The target is PtsN, a PTS IIA-like nitrogen-regulatory protein from Spirochaetia: MNIVDVLDKNLIKIPLAGNDANTVIEEMVGLLSDALNLGKDAQDDILQAIKRREALGSTGLGKGVAVPHAKTSAVQSVKLVIGVTSHPVDFNAPDNEPVSLFFLVVAPPAALSSHVEVLASIARTCSSAVMMKHIKNAHSADAMYSLFRE

The starting design is a 69-residue minibinder: MKLIVEIIDEGTLKLKYGDKEKEYKASPNKSYLSLIKEFLPKVNLDYIIEPVVYLFGLDYLNERIEIEV

Predicted structure:
């Protein structure tokens, strides 16, 4: 299961309004919650699961990319939210560079294999200089969606 | 030569490379990738990002990976 298999145009937001790590994650979880029509308790469950995971160690990949992620029963399948901030935010990345590109991934515990495959697909994509150049030039949700569908 | 990366409890990362071995306490202020760079300052992160992100997704105690570096 790769990015294209879980890609949803309604789960892409460019630009994100958040200007720090917490508000960016909250905004992306809010987008997911709205798209799935989740209740407040389910939205908070997702947010807390991501915060618990991030507390074990930053999910910054370097080169301006982070992959906040968690397993939670609040979703029924692997969900991918893509967001780009207007200004890079501090995220404790390994290269000490701020992050502007976020791939937020949540999955039910039963979808462990697919969850891992999507995360690995993101890491592989972000290691490609060609793909990163195209991603940086995608200035709308439609442009980002079309980039991965080609 | 292989880098061995192992999660041995919640927030503890064990790294081994040849005869070199160390345990680190990960925290929200550091990533596993940052700890690997501290352990092997000359490592090229581009070679290790995908296998380390794979380990992130497993989240199991005593999970380990071996990376050719």
């Amino acid at each position: 299961m790769n990015i294209v298999d879980v890609l949803d145009k309604n789960l892409i937001k460019i630009p994100l309004a958040g200007n720090d790590a917490n508000t960016v994650i909250e905004e992306m979880v809010g987008l997911l919650s709205d798209a799935l029509n989740l209740g407040k308790d389910a939205q908070d469950d997702i947010l807390q699961a991501i915060k618990r995971r991030e507390a074990l160690g930053s999910t910054g990949l370097g080169k301006g990319v982070a992959v906040p992620h968690a397993k939670t029963s609040a979703v029924q399948s692997v969900k991918l939210v893509i967001g780009v901030t207007s200004h890079p935010v501090d995220f404790n990345a390994p290269d000490n560079e701020p992050v502007s590109l976020f791939f937020l991934v949540v999955a039910p515990p039963a979808a462990l294999s697919s969850h891992v495959e999507v995360l690995a697909s993101i890491a592989r994509t972000c290691s490609s200089a060609v793909m990163m150049k195209h991603i940086k030039n995608a200035h709308s949700a439609d442009a980002m969606y079309s980039l991965f569908r080609e | 030569m292989k880098l061995i990366v192992e999660i041995i409890d919640e927030g503890t990362l064990k790294l081994k490379y040849g005869d070199k071995e160390k345990e680190y306490k990960a925290s929200p202020n550091k990533s596993y990738l940052s700890l690997i760079k501290e352990f092997l300052p000359k490592v090229n992160l581009d070679y290790i990002i995908e296998p380390v992100v794979y380990l992130f997704g497993l989240d199991y105690l005593n999970e380990r990976i071996e990376i050719e570096v």

The site spans a target stretch from Arg53 to Lys63, the strand residues His69 and Lys71, a loop carrying Asn92 and Pro94, and a helical face from Leu112 to Ser127. The binder's second helix lies across the target's Leu61, Val116, Leu119 and Ala123, with nearby acidic residues reaching the target's Lys63, Lys71 and Arg124. Its first helix meets the target's Leu61 and Pro94, and the preceding loop runs along the target's Ala55 to Ser58.

All structures and binding effects described here are computed predictions rather than measurements. Every edit is to the binder, and each variant is built on and compared with the incumbent, the best design so far.

## Variant 1: positions 32 and 49

Tyr32Trp with Ile49Met is predicted to be beneficial, and both edits enter the incumbent. In the first helix, Tyr32 only grazes the target, whereas the tryptophan hydrogen-bonds to the backbone of target Leu56. In the second, Met49 keeps isoleucine's hydrophobic contacts with target Leu61 and Ala123. Binder Phe56 also gains a backbone hydrogen bond to target Arg53, and binder Leu58 reaches target Val116. Either edit could be responsible.

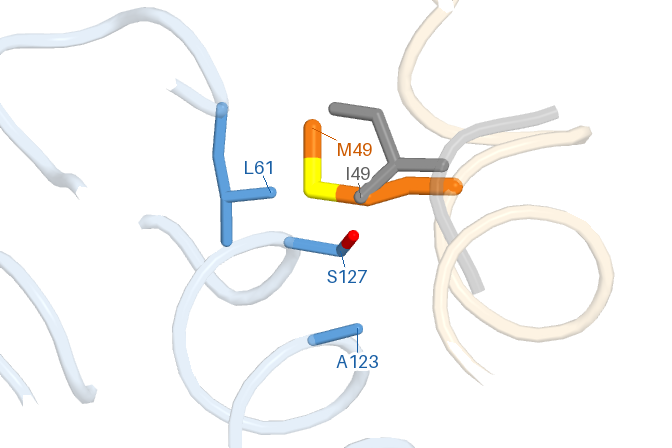
Ile49Met beside target Leu61, Ala123 and Ser127, with the old side chain in gray, the new in orange and target residues in blue. These views use one predicted model apiece and draw its polar contacts as dashes; the text goes by what most predictions agree on, which may be fewer bonds.

## Variant 2: positions 11 and 49

Gly11Tyr with Met49Phe ranks far lower, and the complex cannot be modelled with confidence. Gly11 sits in a loop at the edge of target Leu56, and Met49 against target Leu61 and Ala123. A rigid ring may be too bulky in either place.

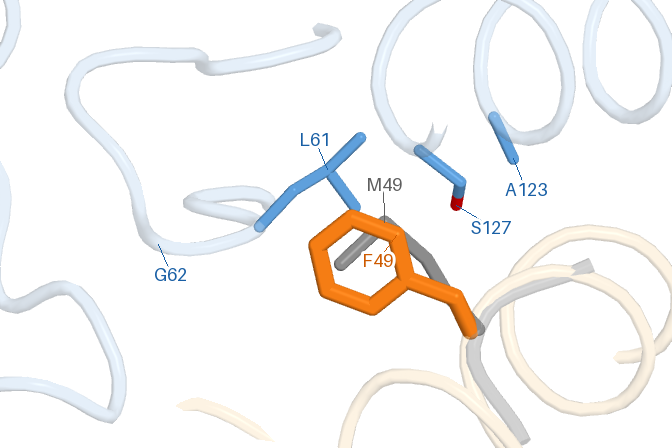
Met49Phe with target Leu61, Gly62, Ala123 and Ser127.

## Variant 3: positions 26 and 30

The calculation strongly disfavors Ala26Arg with Lys30Gln, and yields no reliable binding mode. In the incumbent's loop, Ala26 brushes target Leu56 and Lys30 makes a main-chain hydrogen bond with target Ser58. Glutamine could make that bond too, so the contact alone does not explain the loss. A long, charged arginine may fit poorly beside the leucine.

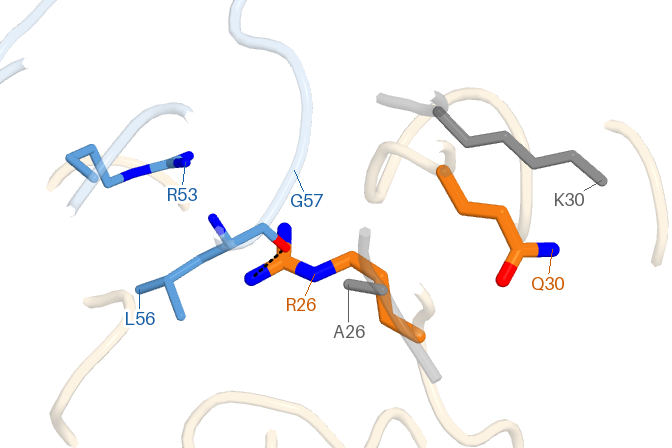
Lys30Gln and Ala26Arg near target Arg53, Leu56 and Gly57.

## Variant 4: positions 27 and 29

Ser27Asn with Asn29Gln ranks higher and becomes the incumbent. Both loop positions remain marginal contacts, 27 along target Ala55 to Ser58 and 29 beside target Asn92. Elsewhere, binder Phe56 gains target Val67 and binder Tyr60 gains target Lys71, while binder Glu10 and Trp32 lose their contact and hydrogen bond, respectively, with target Leu56. The binder may settle slightly differently, but the edited residues' own contacts offer no explanation.

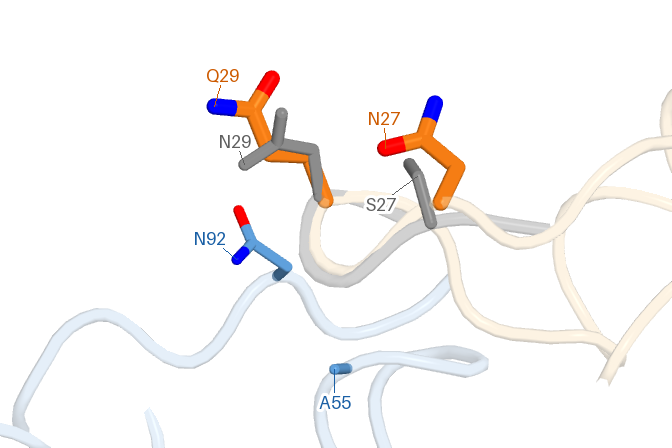
Ser27Asn and Asn29Gln with target Ala55 and Asn92.

## Variant 5: positions 30 and 50

Lys30Gln with Glu50Asp is predicted to be strongly deleterious, leaving the binder's placement uncertain. The incumbent's Glu50, on the second helix, rests against target Ala120 and Arg124 and forms a salt bridge with that arginine. Aspartate may not reach as well, though this pair cannot separate that effect from the change at Lys30, which borders target Ser58.

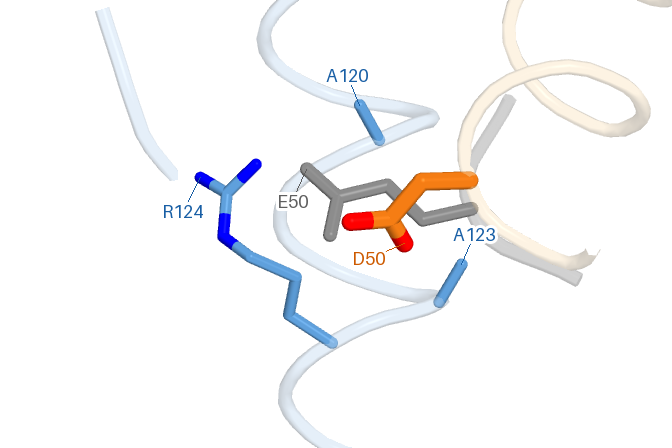
Glu50Asp with target Ala120, Ala123 and Arg124.

## Variant 6: position 58

Leu58Ser is predicted to be neutral, so the incumbent stands. Just past the second helix, the leucine lies against target Leu112 and Val116. The serine gives up that packing and makes a backbone hydrogen bond to target Lys71, which binder Tyr60 no longer contacts. The leucine's hydrophobic contribution seems dispensable, or is offset by the new bond.

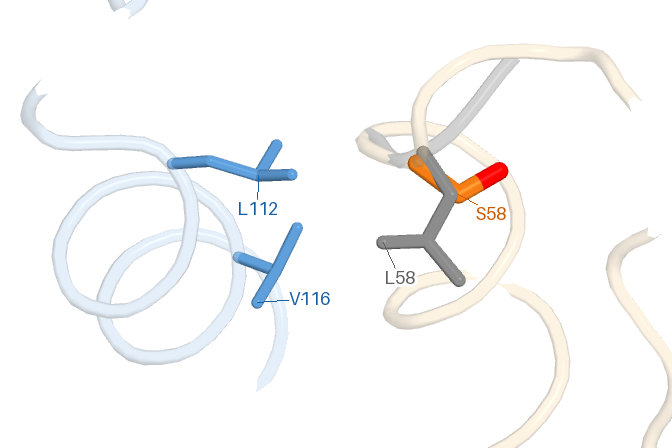
Leu58Ser with target Leu112 and Val116.

## Variant 7: position 60

Tyr60Asn ranks about level with the incumbent and is not kept. The loop tyrosine leans on target Lys71 and Leu112, while asparagine only skims the leucine. Losing the ring at so little cost suggests that these contacts are peripheral.

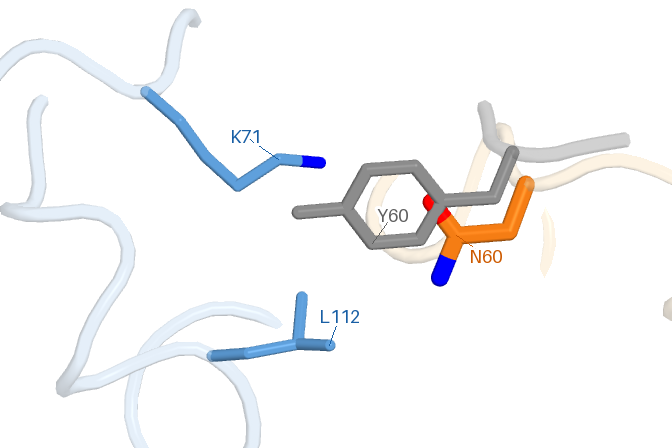
Tyr60Asn with target Lys71 and Leu112.

## Variant 8: position 50

On its own, Glu50Asp ranks far lower, with no trustworthy model of the complex. The edit is therefore enough to account for variant 5. Aspartate keeps the charge but is one methylene shorter, so the likely requirement is the reach to pair with target Arg124 while covering target Ala120. Aspartate's weaker helix propensity may add to the cost.

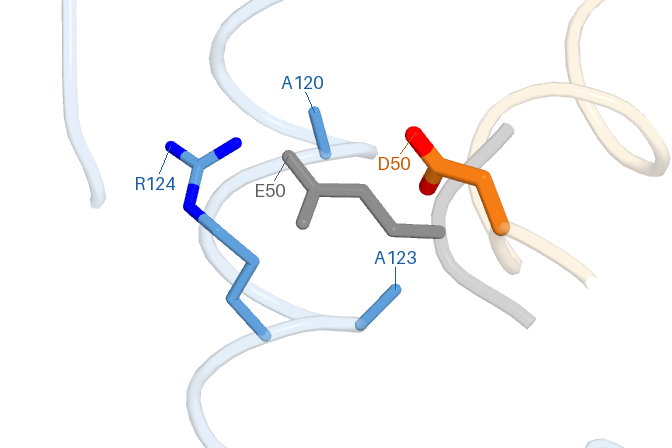
Glu50Asp beside target Ala120, Ala123 and Arg124.

## Variant 9: positions 27 and 54

Asn27Thr with Tyr54Arg is strongly disfavored by the calculation, which finds no convincing docked arrangement. Asn27 only skirts target Ala55 to Ser58, while Tyr54, on the second helix, covers target Val116. A branched threonine could alter the loop's shape, and arginine swaps a ring for a charge, but neither can be singled out here.

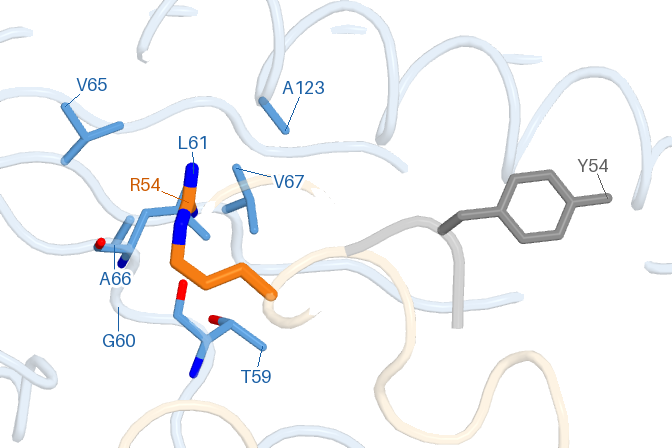
Tyr54Arg, with the variant laid onto the earlier design's pose, shown with target Thr59, Gly60, Leu61, Val65, Ala66, Val67 and Ala123.

## Variant 10: positions 27 and 30

Asn27Trp with Lys30Gln ranks far below the incumbent. Gln30 keeps the main-chain bond with target Ser58, but Trp27 grazes only target Ala55. Binder Ala26, Pro28 and Ser31 lose their contacts with target Leu56, Ala55 and Ser58, respectively, although binder Glu10 regains the leucine. The loop seems to fit less closely, perhaps because of the bulky indole. Lys30Gln has now appeared in three heavily penalized variants, but never alone.

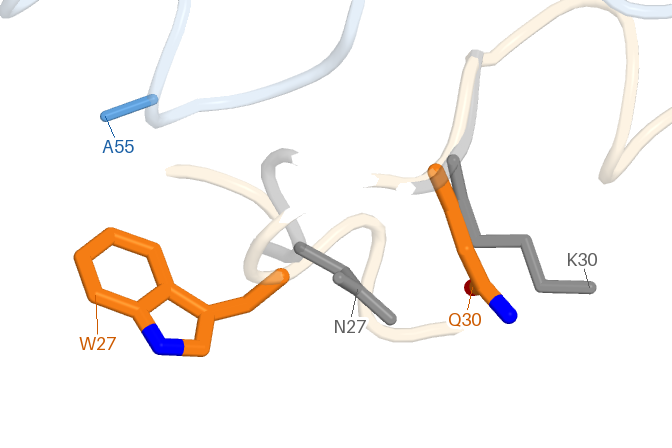
Asn27Trp and Lys30Gln near target Ala55.

## Variant 11: positions 26 and 57

Ala26Tyr with Gly57Glu is predicted to be highly deleterious, and no dependable complex emerges. The incumbent's Ala26 sits against target Leu56, and its Gly57 ends the second helix with a backbone hydrogen bond to target Lys71. Glycine often caps a helix in a conformation that other residues resist, and tyrosine, like the earlier arginine, may crowd position 26. Either could outweigh any attraction between glutamate and that lysine.

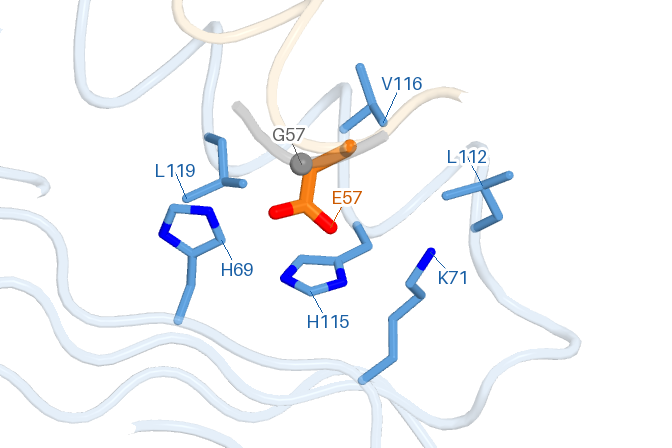
Gly57Glu with target His69, Lys71, Leu112, His115, Val116 and Leu119.

## Variant 12: position 56

The calculation favors Phe56Met, which joins the incumbent. Near the end of the second helix, methionine keeps the backbone hydrogen bonds to target Arg53 and His69 but sheds the ring's packing against target Thr59, Val67 and His69. Binder Val53 recovers its contact with target Leu61, and binder Tyr60 leaves target Lys71. A slimmer, flexible side chain may let the helix seat better.

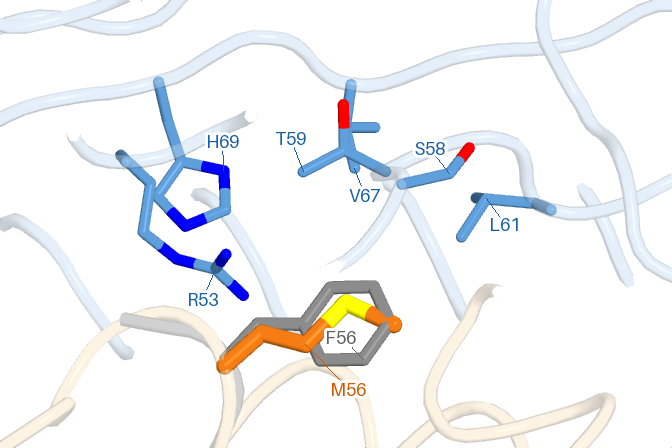
Phe56Met among target Arg53, Ser58, Thr59, Leu61, Val67 and His69.

## Variant 13: position 31

Ser31His ranks far lower. The serine, just before the first helix, touches target Ser58. Histidine hydrogen-bonds to the backbone of target Ser58 and Gly60 and also contacts target Thr59 and Pro94, while binder Met56 picks up target Thr59 and His69. However, binder Leu33 and Val53 both lose target Leu61, and binder Pro28 loses its backbone bond to target Asn92. The ring appears to act as a wedge, gaining local contacts at the expense of the hydrophobic center.

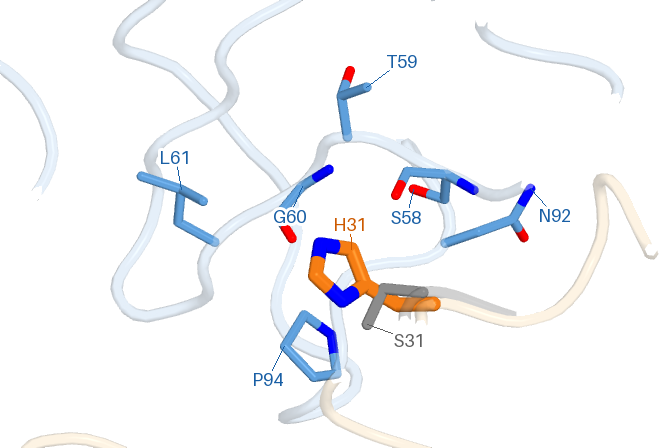
Ser31His with target Ser58, Thr59, Gly60, Leu61, Asn92 and Pro94.

## Variant 14: positions 49 and 56

Met49Val with Met56Glu is disfavored by the calculation. The shorter Val49 keeps target Leu61 but loses Ala123, which binder Glu50 now touches. Glu56 forms a salt bridge with target Arg53 and rests on target His69, replacing the backbone bonds to those residues. Binder Asn27 gains a main-chain bond with target Leu56, while binder Pro28 loses its bond to target Asn92. The new polar contacts apparently do not repay these losses.

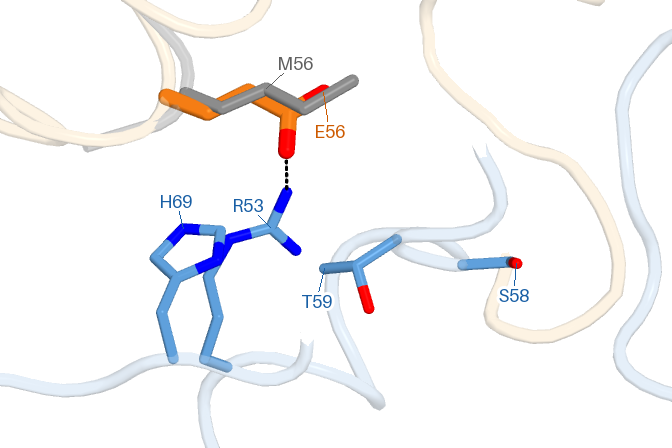
Met56Glu with target Arg53, Ser58, Thr59 and His69.

## Variant 15: positions 34 and 53

Ser34Glu with Val53Met carries a large predicted penalty. Glu34, in the first helix, still meets target Pro94, and Met53 adds target Val67 to valine's contacts with target Leu61, Leu119 and Ala123. Binder Asp46 gains a backbone bond to target Ser127, and binder Met56 touches target Thr59. But the backbone bonds from binder Met56 to target Arg53 and His69, and from binder Pro28 to target Asn92, disappear. Extra bulk at 53 may shift the helix, though Glu34 could also contribute.

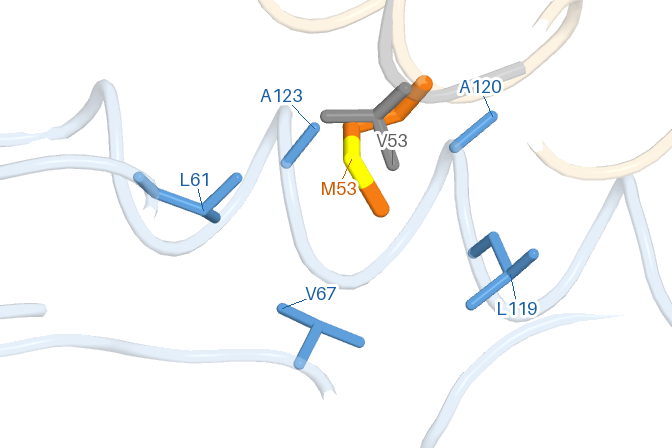
Val53Met with target Leu61, Val67, Leu119, Ala120 and Ala123.

## Variant 16: position 58

Leu58Met is neutral in the prediction and is not carried forward. Methionine keeps target Val116 and lets go of target Leu112. Together with the serine result, this suggests a tolerant position.

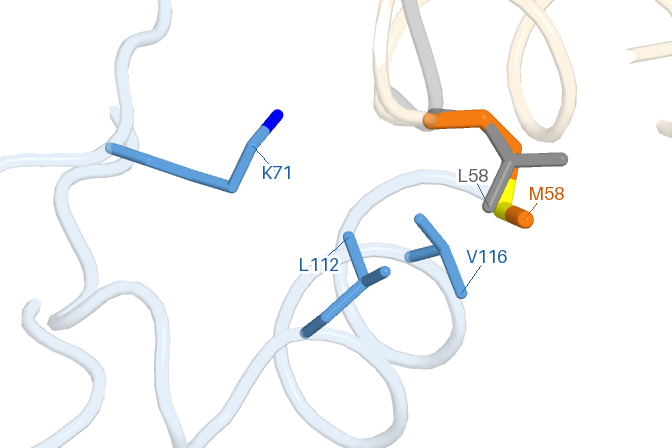
Leu58Met with target Lys71, Leu112 and Val116.

## Variant 17: positions 54 and 59

Tyr54Arg with Asp59Pro is predicted to be beneficial, and both edits are kept. Arg54 retains target Val116, adds Ala120 and forms a salt bridge with target Glu117, despite lying near the like-charged target Arg124. In the following loop, Pro59 trades aspartate's salt bridge with target Lys71 for contact with target Leu112. Binder Leu58 and Tyr60 leave that leucine, and Tyr60 moves onto target Arg53 and Leu56. Arginine is thus acceptable at 54 in this setting, so variant 9 may reflect Asn27Thr, or the absence of Met56 and Pro59.

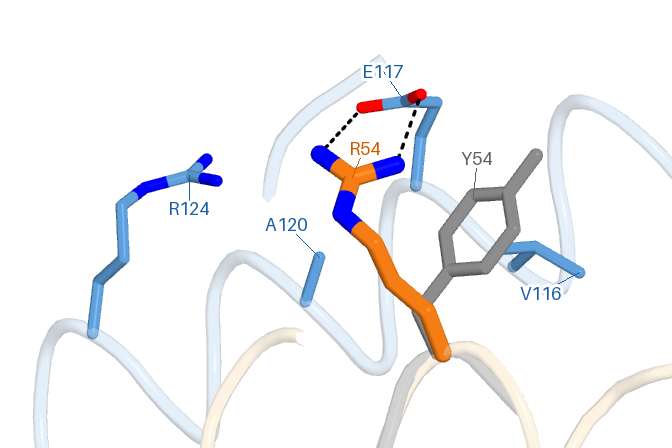
Tyr54Arg with target Val116, Glu117, Ala120 and Arg124.

## Variant 18: positions 29 and 63

Gln29Lys with Glu63Asn leaves the ranking essentially unchanged, and the incumbent stays. Either side chain at 29 only brushes target Asn92, and position 63, on a binder strand, makes no persistent contact with the target. Changing charge at these outlying positions seems to matter little.

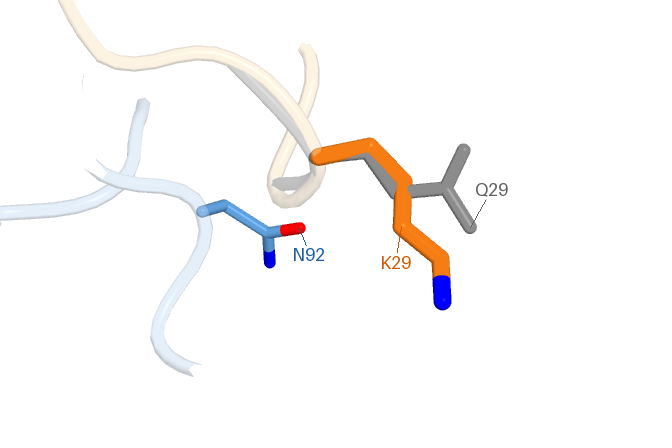
Gln29Lys beside target Asn92.

## The final design

The best design is variant 17: MKLIVEIIDEGTLKLKYGDKEKEYKANPQKSWLSLIKEFLPKVNLDYIMEPVVRLMGLPYLNERIEIEV

It carries Ser27Asn, Asn29Gln, Tyr32Trp, Ile49Met, Tyr54Arg, Phe56Met and Asp59Pro. It ranks far higher than the starting design, and its interface is predicted with confidence.

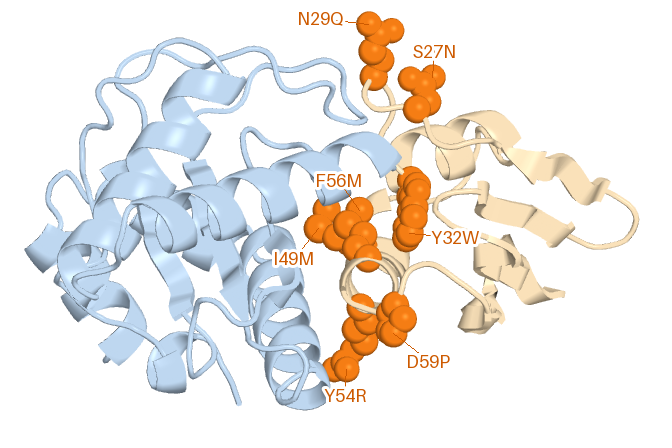
The final complex, with the target in pale blue, the binder in pale orange and side chains that differ from the start as orange spheres.

## What the target wants

The predictions favor a compact aliphatic center, with binder Leu33, Met49 and Val53 around target Leu61, the last two extending to target Ala123. Binder Leu33, Ser34 and Leu45 cover target Pro94. Along the target's helix, the calculation favors glutamate at 50, long enough to reach target Arg124. Arginine at 54 pairs with target Glu117, although its benefit is seen only together with Pro59. Binder Asp46 also pairs with target Lys63, but is untested.

Backbone hydrogen bonds tie down the edges: binder Pro28 to target Asn92, Lys30 to target Ser58, Met56 to target Arg53 and His69, and Gly57 to target Lys71. Methionine is favored over phenylalanine at 56, and a small side chain at 31. Binder positions 29, 58, 60 and 63 tolerate the substitutions tried.

The clearest things to avoid are aspartate at 50 and histidine at 31. Paired edits also argue, less firmly, against large side chains at 11, 26, 27 and 53, phenylalanine or valine at 49, glutamate at 34 or 56, threonine at 27, and replacing Lys30 or Gly57. Added contacts tend to be disfavored when they come at the cost of the packing around target Leu61 or the backbone bonds that flank it.